Shaping a nanobody against a response regulator domain

The starting design is a 122-residue nanobody that sits against a helical patch and neighboring loops of its target, a response regulator domain-containing protein from Hyphomicrobiales. Every structure and binding outcome here is predicted, not measured.

Target sequence: MERPRINGASRTEISPDLSSRERECILWVARGKSSWDIGHILGISDNTVNFHIKNAMRKLEVSSRTVAAVKALNSGIIEL

Starting nanobody, numbered sequentially: QVQLVESGGGVVQAGGSLRLSCAASGSTSGIRAMAWYRQAPGNVRRLVAAINTENGYINYEDSVRGRFTISRDNAENTVSLQMNSLKPEDTAIYYCNVPQYSPSGLSINESWGQGTQVTVSS

In silico complex, binder last:
Amino acid sequence: MERPRINGASRTEISPDLSSRERECILWVARGKSSWDIGHILGISDNTVNFHIKNAMRKLEVSSRTVAAVKALNSGIIEL
Amino acid sequence: QVQLVESGGGVVQAGGSLRLSCAASGSTSGIRAMAWYRQAPGNVRRLVAAINTENGYINYEDSVRGRFTISRDNAENTVSLQMNSLKPEDTAIYYCNVPQYSPSGLSINESWGQGTQVTVSS
């Protein structure tokens, strides 16, 4: 039998598996950084940053980067 | 916990050169990048150049590309900005910036220098 669809750890029902890059990008979004600034910090292009942020938003089921950062903070995925 | 000491600012004629330097000391583990920002009068602070400490990725604001060169000395945790062909539009306070992850990797701290004035007279 597969693990429950909610992984048996309900505290993360709206906390999907963000990749390391997705988490890093969202962490800097929470600090108010632009994709341009994030790209320079992480050593990747701003287009790549935008890609990771959009994927994080999809996984968190939100429609803005600001709400993604708030949801990630509330879920314990990132800390300020 | 990182302390930043900037140097190299000053007054220069248009077409001249200056070299800024920023030395990082204290708790330097987890440094992600070393960067220069600038703030012209009446404007927001903007990224000028940065170097990533893990993969060496360098980028420049378009207006300085080809004129400014960022470099880093890993042994001394020092970042420099060589500024050539300076224009009056480059007049600003230049700030060293060092973002740093916490040991857990779940949070970030940014350190800023106090700023060094660059004035380019026409």

The nanobody's CDR3 loop supplies much of the interface. Its P99, I108 and E110 gather around target W28, its Y101 meets target E24, and its L106 and S107 lie along target E79. In CDR1, R32 pairs with target E24. Framework L47 and CDR2 N59 rest against target H40, while CDR2 Y57 covers target G43.

1. Problem: Nanobody E110 leans on target W28 and forms a salt bridge with target K33. What does E110->L do? Solution: Predicted affinity falls, and no reliable pose emerges. Leucine cannot pair with lysine, so the missing salt bridge is a likely cause.

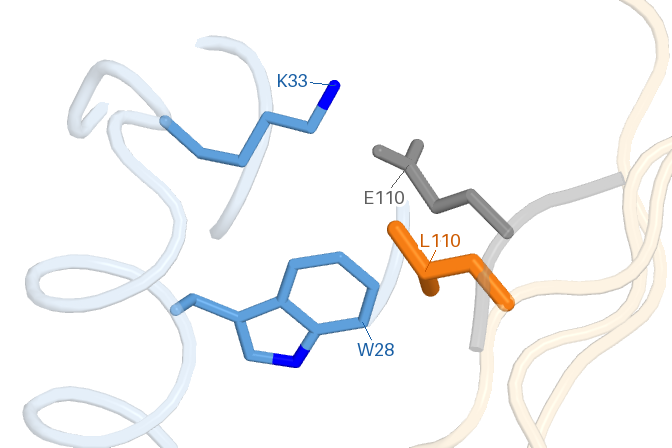
E110->L beside target W28 and K33, with the old side chain gray, the new one orange and target residues blue. These views use one predicted model apiece and draw its polar contacts as dashes; the description keeps to bonds found in a majority of the models.

2. Problem: Nanobody Y57 touches target G43, and S107 touches target E79 and L80. How do Y57->K and S107->R fare together? Solution: Computed binding goes down sharply. The nanobody has no dependable placement, and either substitution could be responsible.

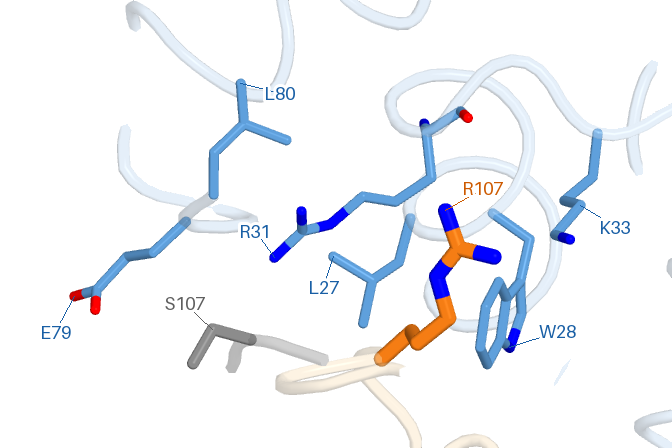
S107->R laid onto the earlier pose, near target L27, E79 and L80.

3. Problem: Nanobody R32 forms a salt bridge with target E24 but sits near the positive target R21. What if R32->D reverses its charge? Solution: The variant is predicted to bind far more weakly, with no settled pose. Repulsion from target E24 probably outweighs any attraction to target R21.

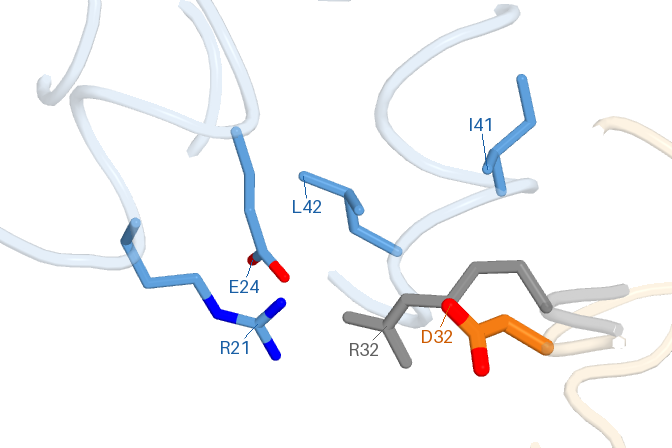
R32->D laid onto the earlier pose, near target R21 and E24.

4. Problem: Nanobody P99 rests on target W28, and S107 on target E79 and L80. What comes of P99->L with S107->R? Solution: The calculation strongly disfavors the pair and leaves its position uncertain. The arginine shared with round 2 is a suspect, though losing proline could also reshape CDR3.

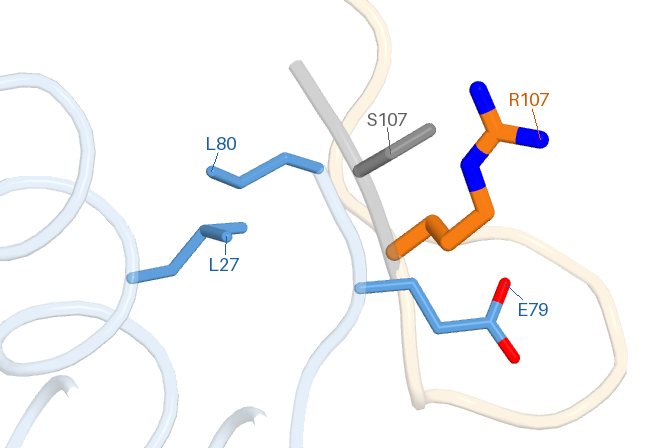
S107->R with target L27, E79 and L80.

5. Problem: Nanobody Y57 lies against target G43. What happens when Y57->F removes its hydroxyl? Solution: Predicted affinity holds about level, and the working design keeps tyrosine. Phenylalanine covers the same glycine, suggesting that the hydroxyl matters little. Elsewhere, nanobody N52 gains a hydrogen bond to the target L42 backbone, and the nanobody G105 backbone gains one to target R23.

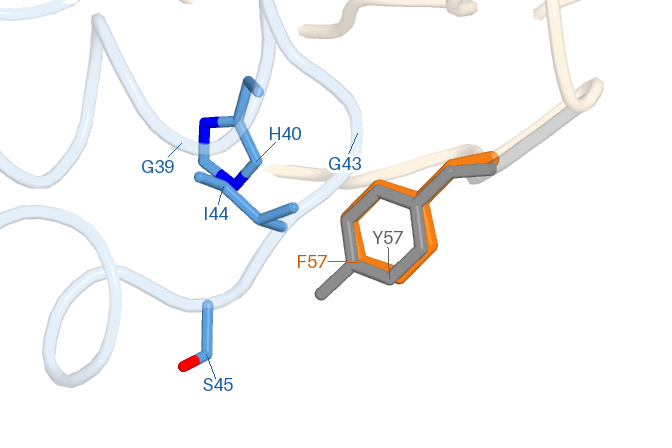
Y57->F with target H40, G43 and I44.

6. Problem: Nanobody L106 nestles against target E79, their backbones joined by a hydrogen bond. How does L106->R fare? Solution: Predicted affinity falls steeply, and no clear pose remains. Despite the nearby negative charge, arginine may disturb the fit that aligns the backbones.

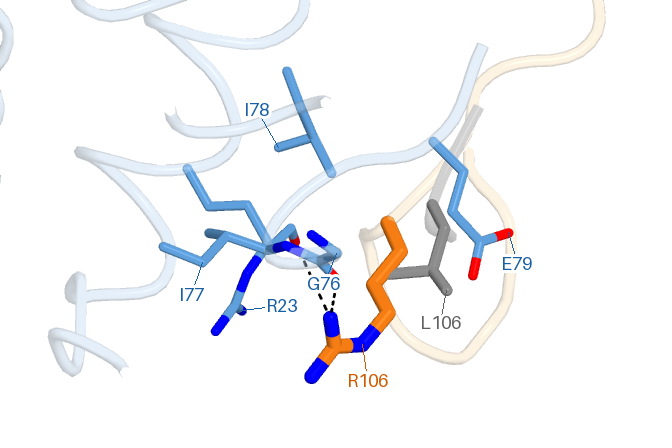
L106->R with target R23, I78 and E79.

7. Problem: Nanobody I108 contacts target L27 and W28, and its backbone hydrogen-bonds to target R31. What does I108->V change? Solution: Computed binding goes up, and V108 enters the working design. Valine keeps those contacts and also presses against target R31, perhaps because a smaller side chain lets the loop settle closer.

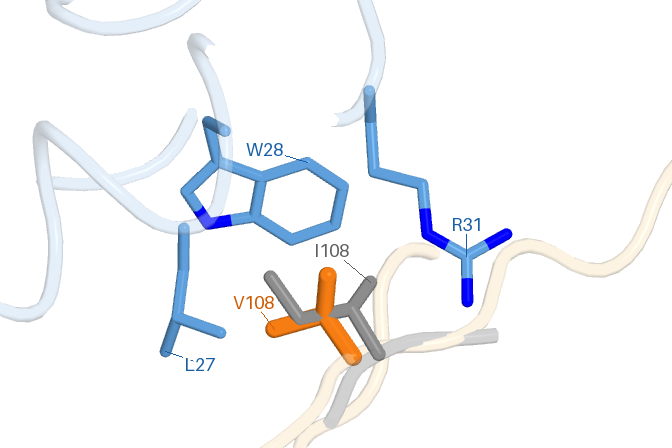
I108->V with target L27, W28 and R31.

8. Problem: Nanobody N52 now hydrogen-bonds to the target backbone at I41 and L42 and touches target G43, while Y57 covers target G43 and I44. What about N52->H with Y57->N? Solution: The pair is predicted to bind more weakly. H52 bonds to the backbone of target L42 but not I41, and N57 trades ring packing for a bond to the target G43 backbone. Either loss could matter.

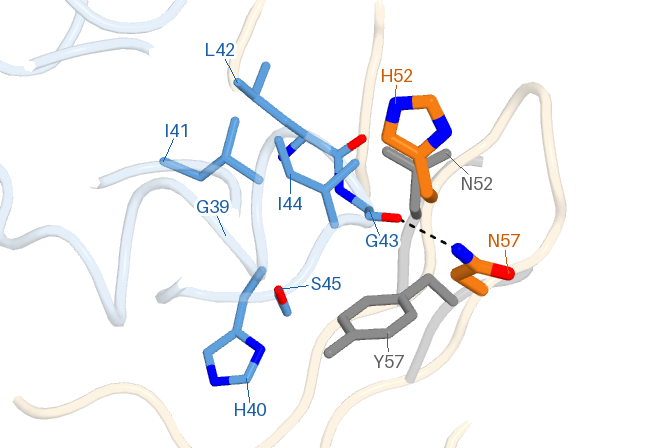
N52->H and Y57->N with target I41, L42, G43 and I44.

9. Problem: Nanobody N55 hydrogen-bonds to the target G43 backbone. What follows from N55->Y? Solution: Predicted affinity falls. The bond disappears, tyrosine only grazes target R21, and nanobody N52 loses its packing against target G43. A short polar side chain seems better suited to this exposed backbone.

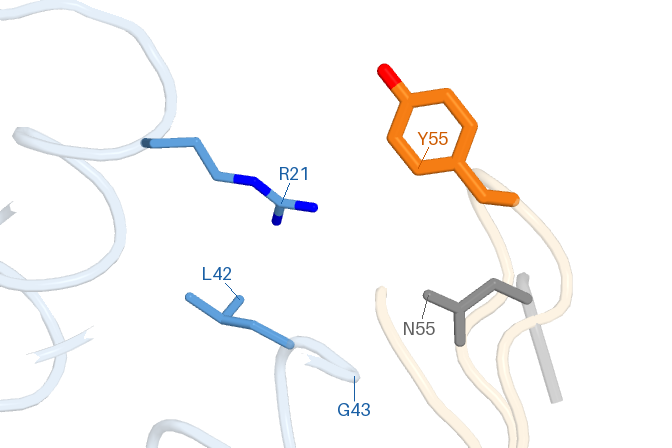
N55->Y with target R21, L42 and G43.

10. Problem: Nanobody A33 brushes target H40 and I41, while Y101 lies against target E24 and hydrogen-bonds to target W28. How do A33->L and Y101->D fare? Solution: Computed binding goes down. The pose shifts, L33 meets target I41, and D101 finds no steady partner. Nanobody N52, N55 and P99 also lose contacts. Leucine's bulk or repulsion between aspartate and target E24 could explain it.

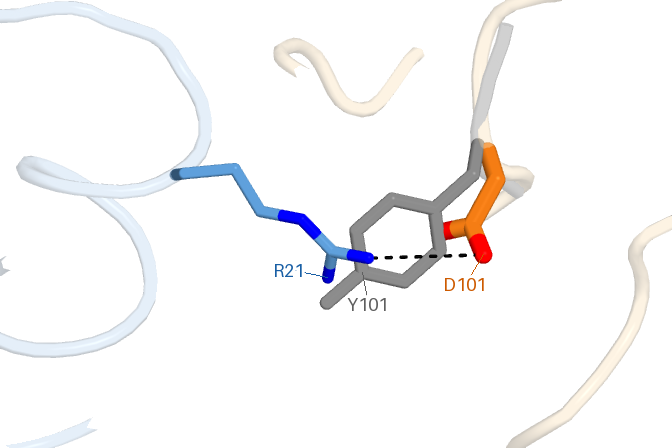
Y101->D near target R21, with the old binder laid onto the new pose.

11. Problem: Nanobody Y101 still contacts target E24 and W28. What does Y101->R do? Solution: The variant is predicted to bind more tightly, so R101 is kept. Arginine rests against target E24 without a salt bridge, and the bond to target W28 is gone. General attraction to the glutamate may help, but the contacts alone do not explain the gain.

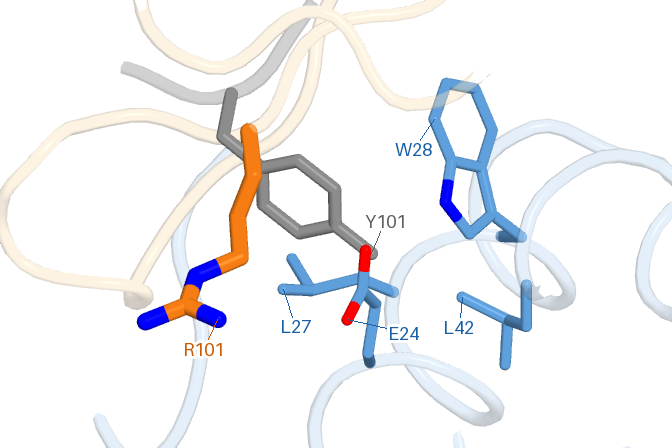
Y101->R with target E24, L27 and W28.

12. Problem: Nanobody P99 sits against target W28 and I41. How does P99->T compare? Solution: The calculation disfavors it. Threonine keeps both partners, while target I41 gains contact with nanobody A33 and loses it with nanobody R32. Proline's value may lie in holding the loop's shape.

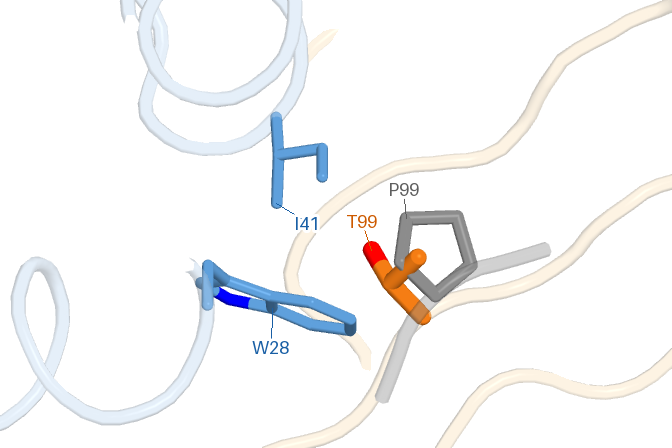
P99->T with target W28 and I41.

13. Problem: Nanobody Y57 covers target G43, and L106 holds target E79 through packing and a backbone bond. What comes of Y57->F with L106->E? Solution: Computed binding drops a long way, leaving no trustworthy pose. Since Y57->F is about neutral in round 5, suspicion falls on glutamate, which puts a negative charge beside target E79.

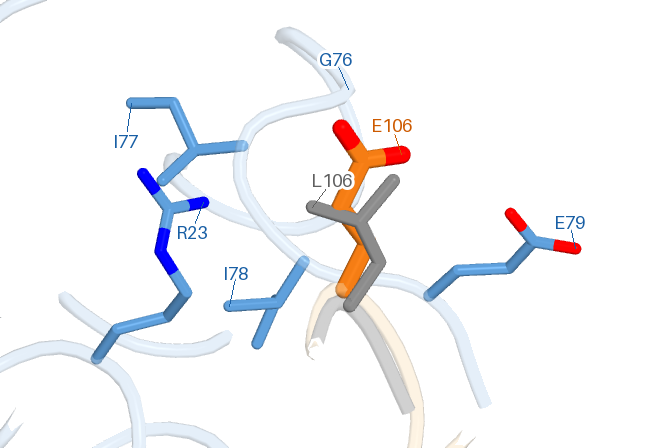
L106->E with target R23, I78 and E79.

14. Problem: Nanobody N52 bonds to the target I41 backbone and touches target G43, while S107 touches target E79. What do N52->I and S107->N bring? Solution: Predicted affinity falls sharply. The nanobody docks differently, with I52 against target A30 and L73, and N107 skimming target L60, E61 and K71. Isoleucine's side chain cannot hydrogen-bond, which may release CDR2, but neither substitution is tested alone.

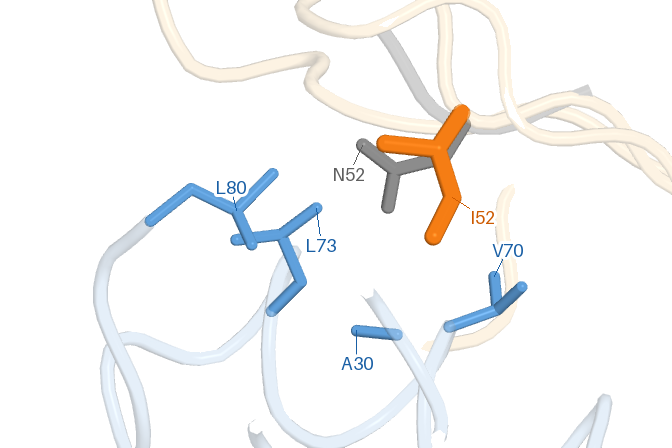
N52->I near target A30 and L73, with the old binder laid onto the new pose.

15. Problem: Nanobody A33 lightly touches target H40 and I41, and N109 grazes target W28 and R31. What about A33->S with N109->S? Solution: Predicted affinity rises, and both join the working design. S33 packs against target H40 and hydrogen-bonds to it, while S109 only brushes target W28. Nanobody Y37 gains packing with target D37, and nanobody N52 bonds to the target H40 backbone. The S33 hydroxyl is a plausible contributor, though the credit belongs to the pair.

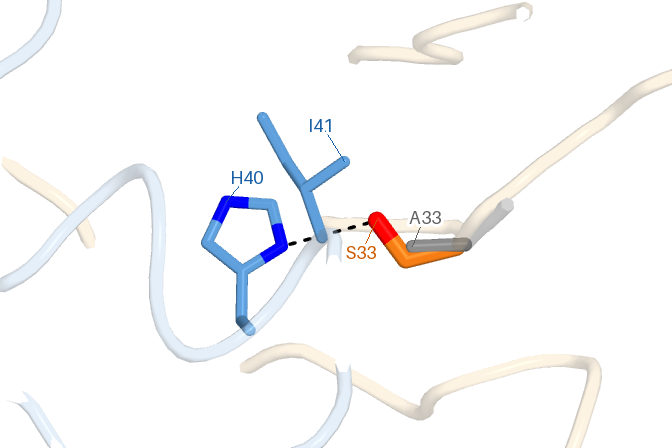
A33->S with target H40 and I41.

16. Problem: Nanobody G105 skims target R23 and L27, while V108 contacts target L27, W28 and R31. How do G105->Y and V108->F fare? Solution: The pair is predicted to bind much more weakly. Y105 has no steady partner, yet F108 keeps valine's contacts and adds target E24, with which nanobody R101 now forms a salt bridge. These contacts do not explain the drop, though the added bulk may strain CDR3.

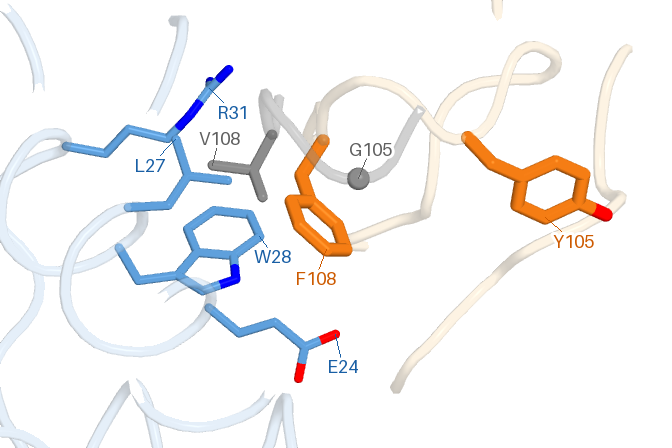
V108->F and G105->Y with target E24, L27, W28 and R31.

The best design is the one from round 15, carrying A33->S, Y101->R, I108->V and N109->S. It is predicted to bind far more tightly than the start, with a confidently modelled interface.

Final sequence: QVQLVESGGGVVQAGGSLRLSCAASGSTSGIRSMAWYRQAPGNVRRLVAAINTENGYINYEDSVRGRFTISRDNAENTVSLQMNSLKPEDTAIYYCNVPQRSPSGLSVSESWGQGTQVTVSS

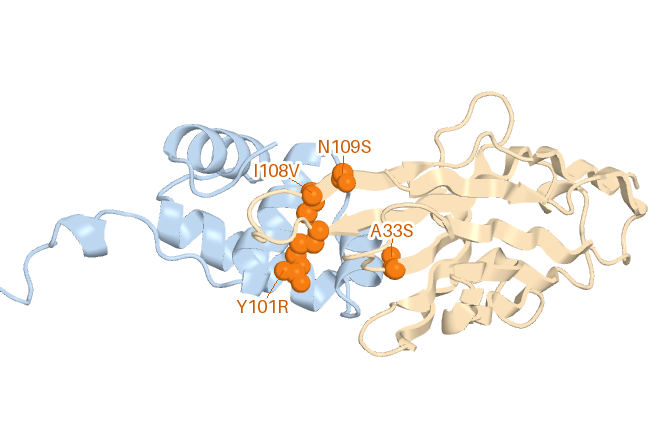
The final complex, with the target pale blue, the binder pale orange and side chains that differ from the start as orange spheres.

What does this target want? Around its L27 and W28, the predictions favor compact nonpolar side chains on the nanobody, namely V108 and a rigid P99. They also favor complementary charges, with nanobody E110 facing target K33 and nanobody R32 facing target E24. Arginine is preferred at nanobody position 101, although it has no steady contact in the final model. Along target E79, keeping nanobody L106 and the small S107 is favored.

From target H40 to G43, the predictions favor small hydrogen-bonding side chains at nanobody positions 33, 52 and 55, with an aromatic ring at 57. Nanobody Y37, L47, A50 and N59 complete the surface around target H40. The calculations argue against either charge at nanobody position 106, breaking the salt bridges, and putting bulky side chains in place of the asparagines that hold the target's backbone.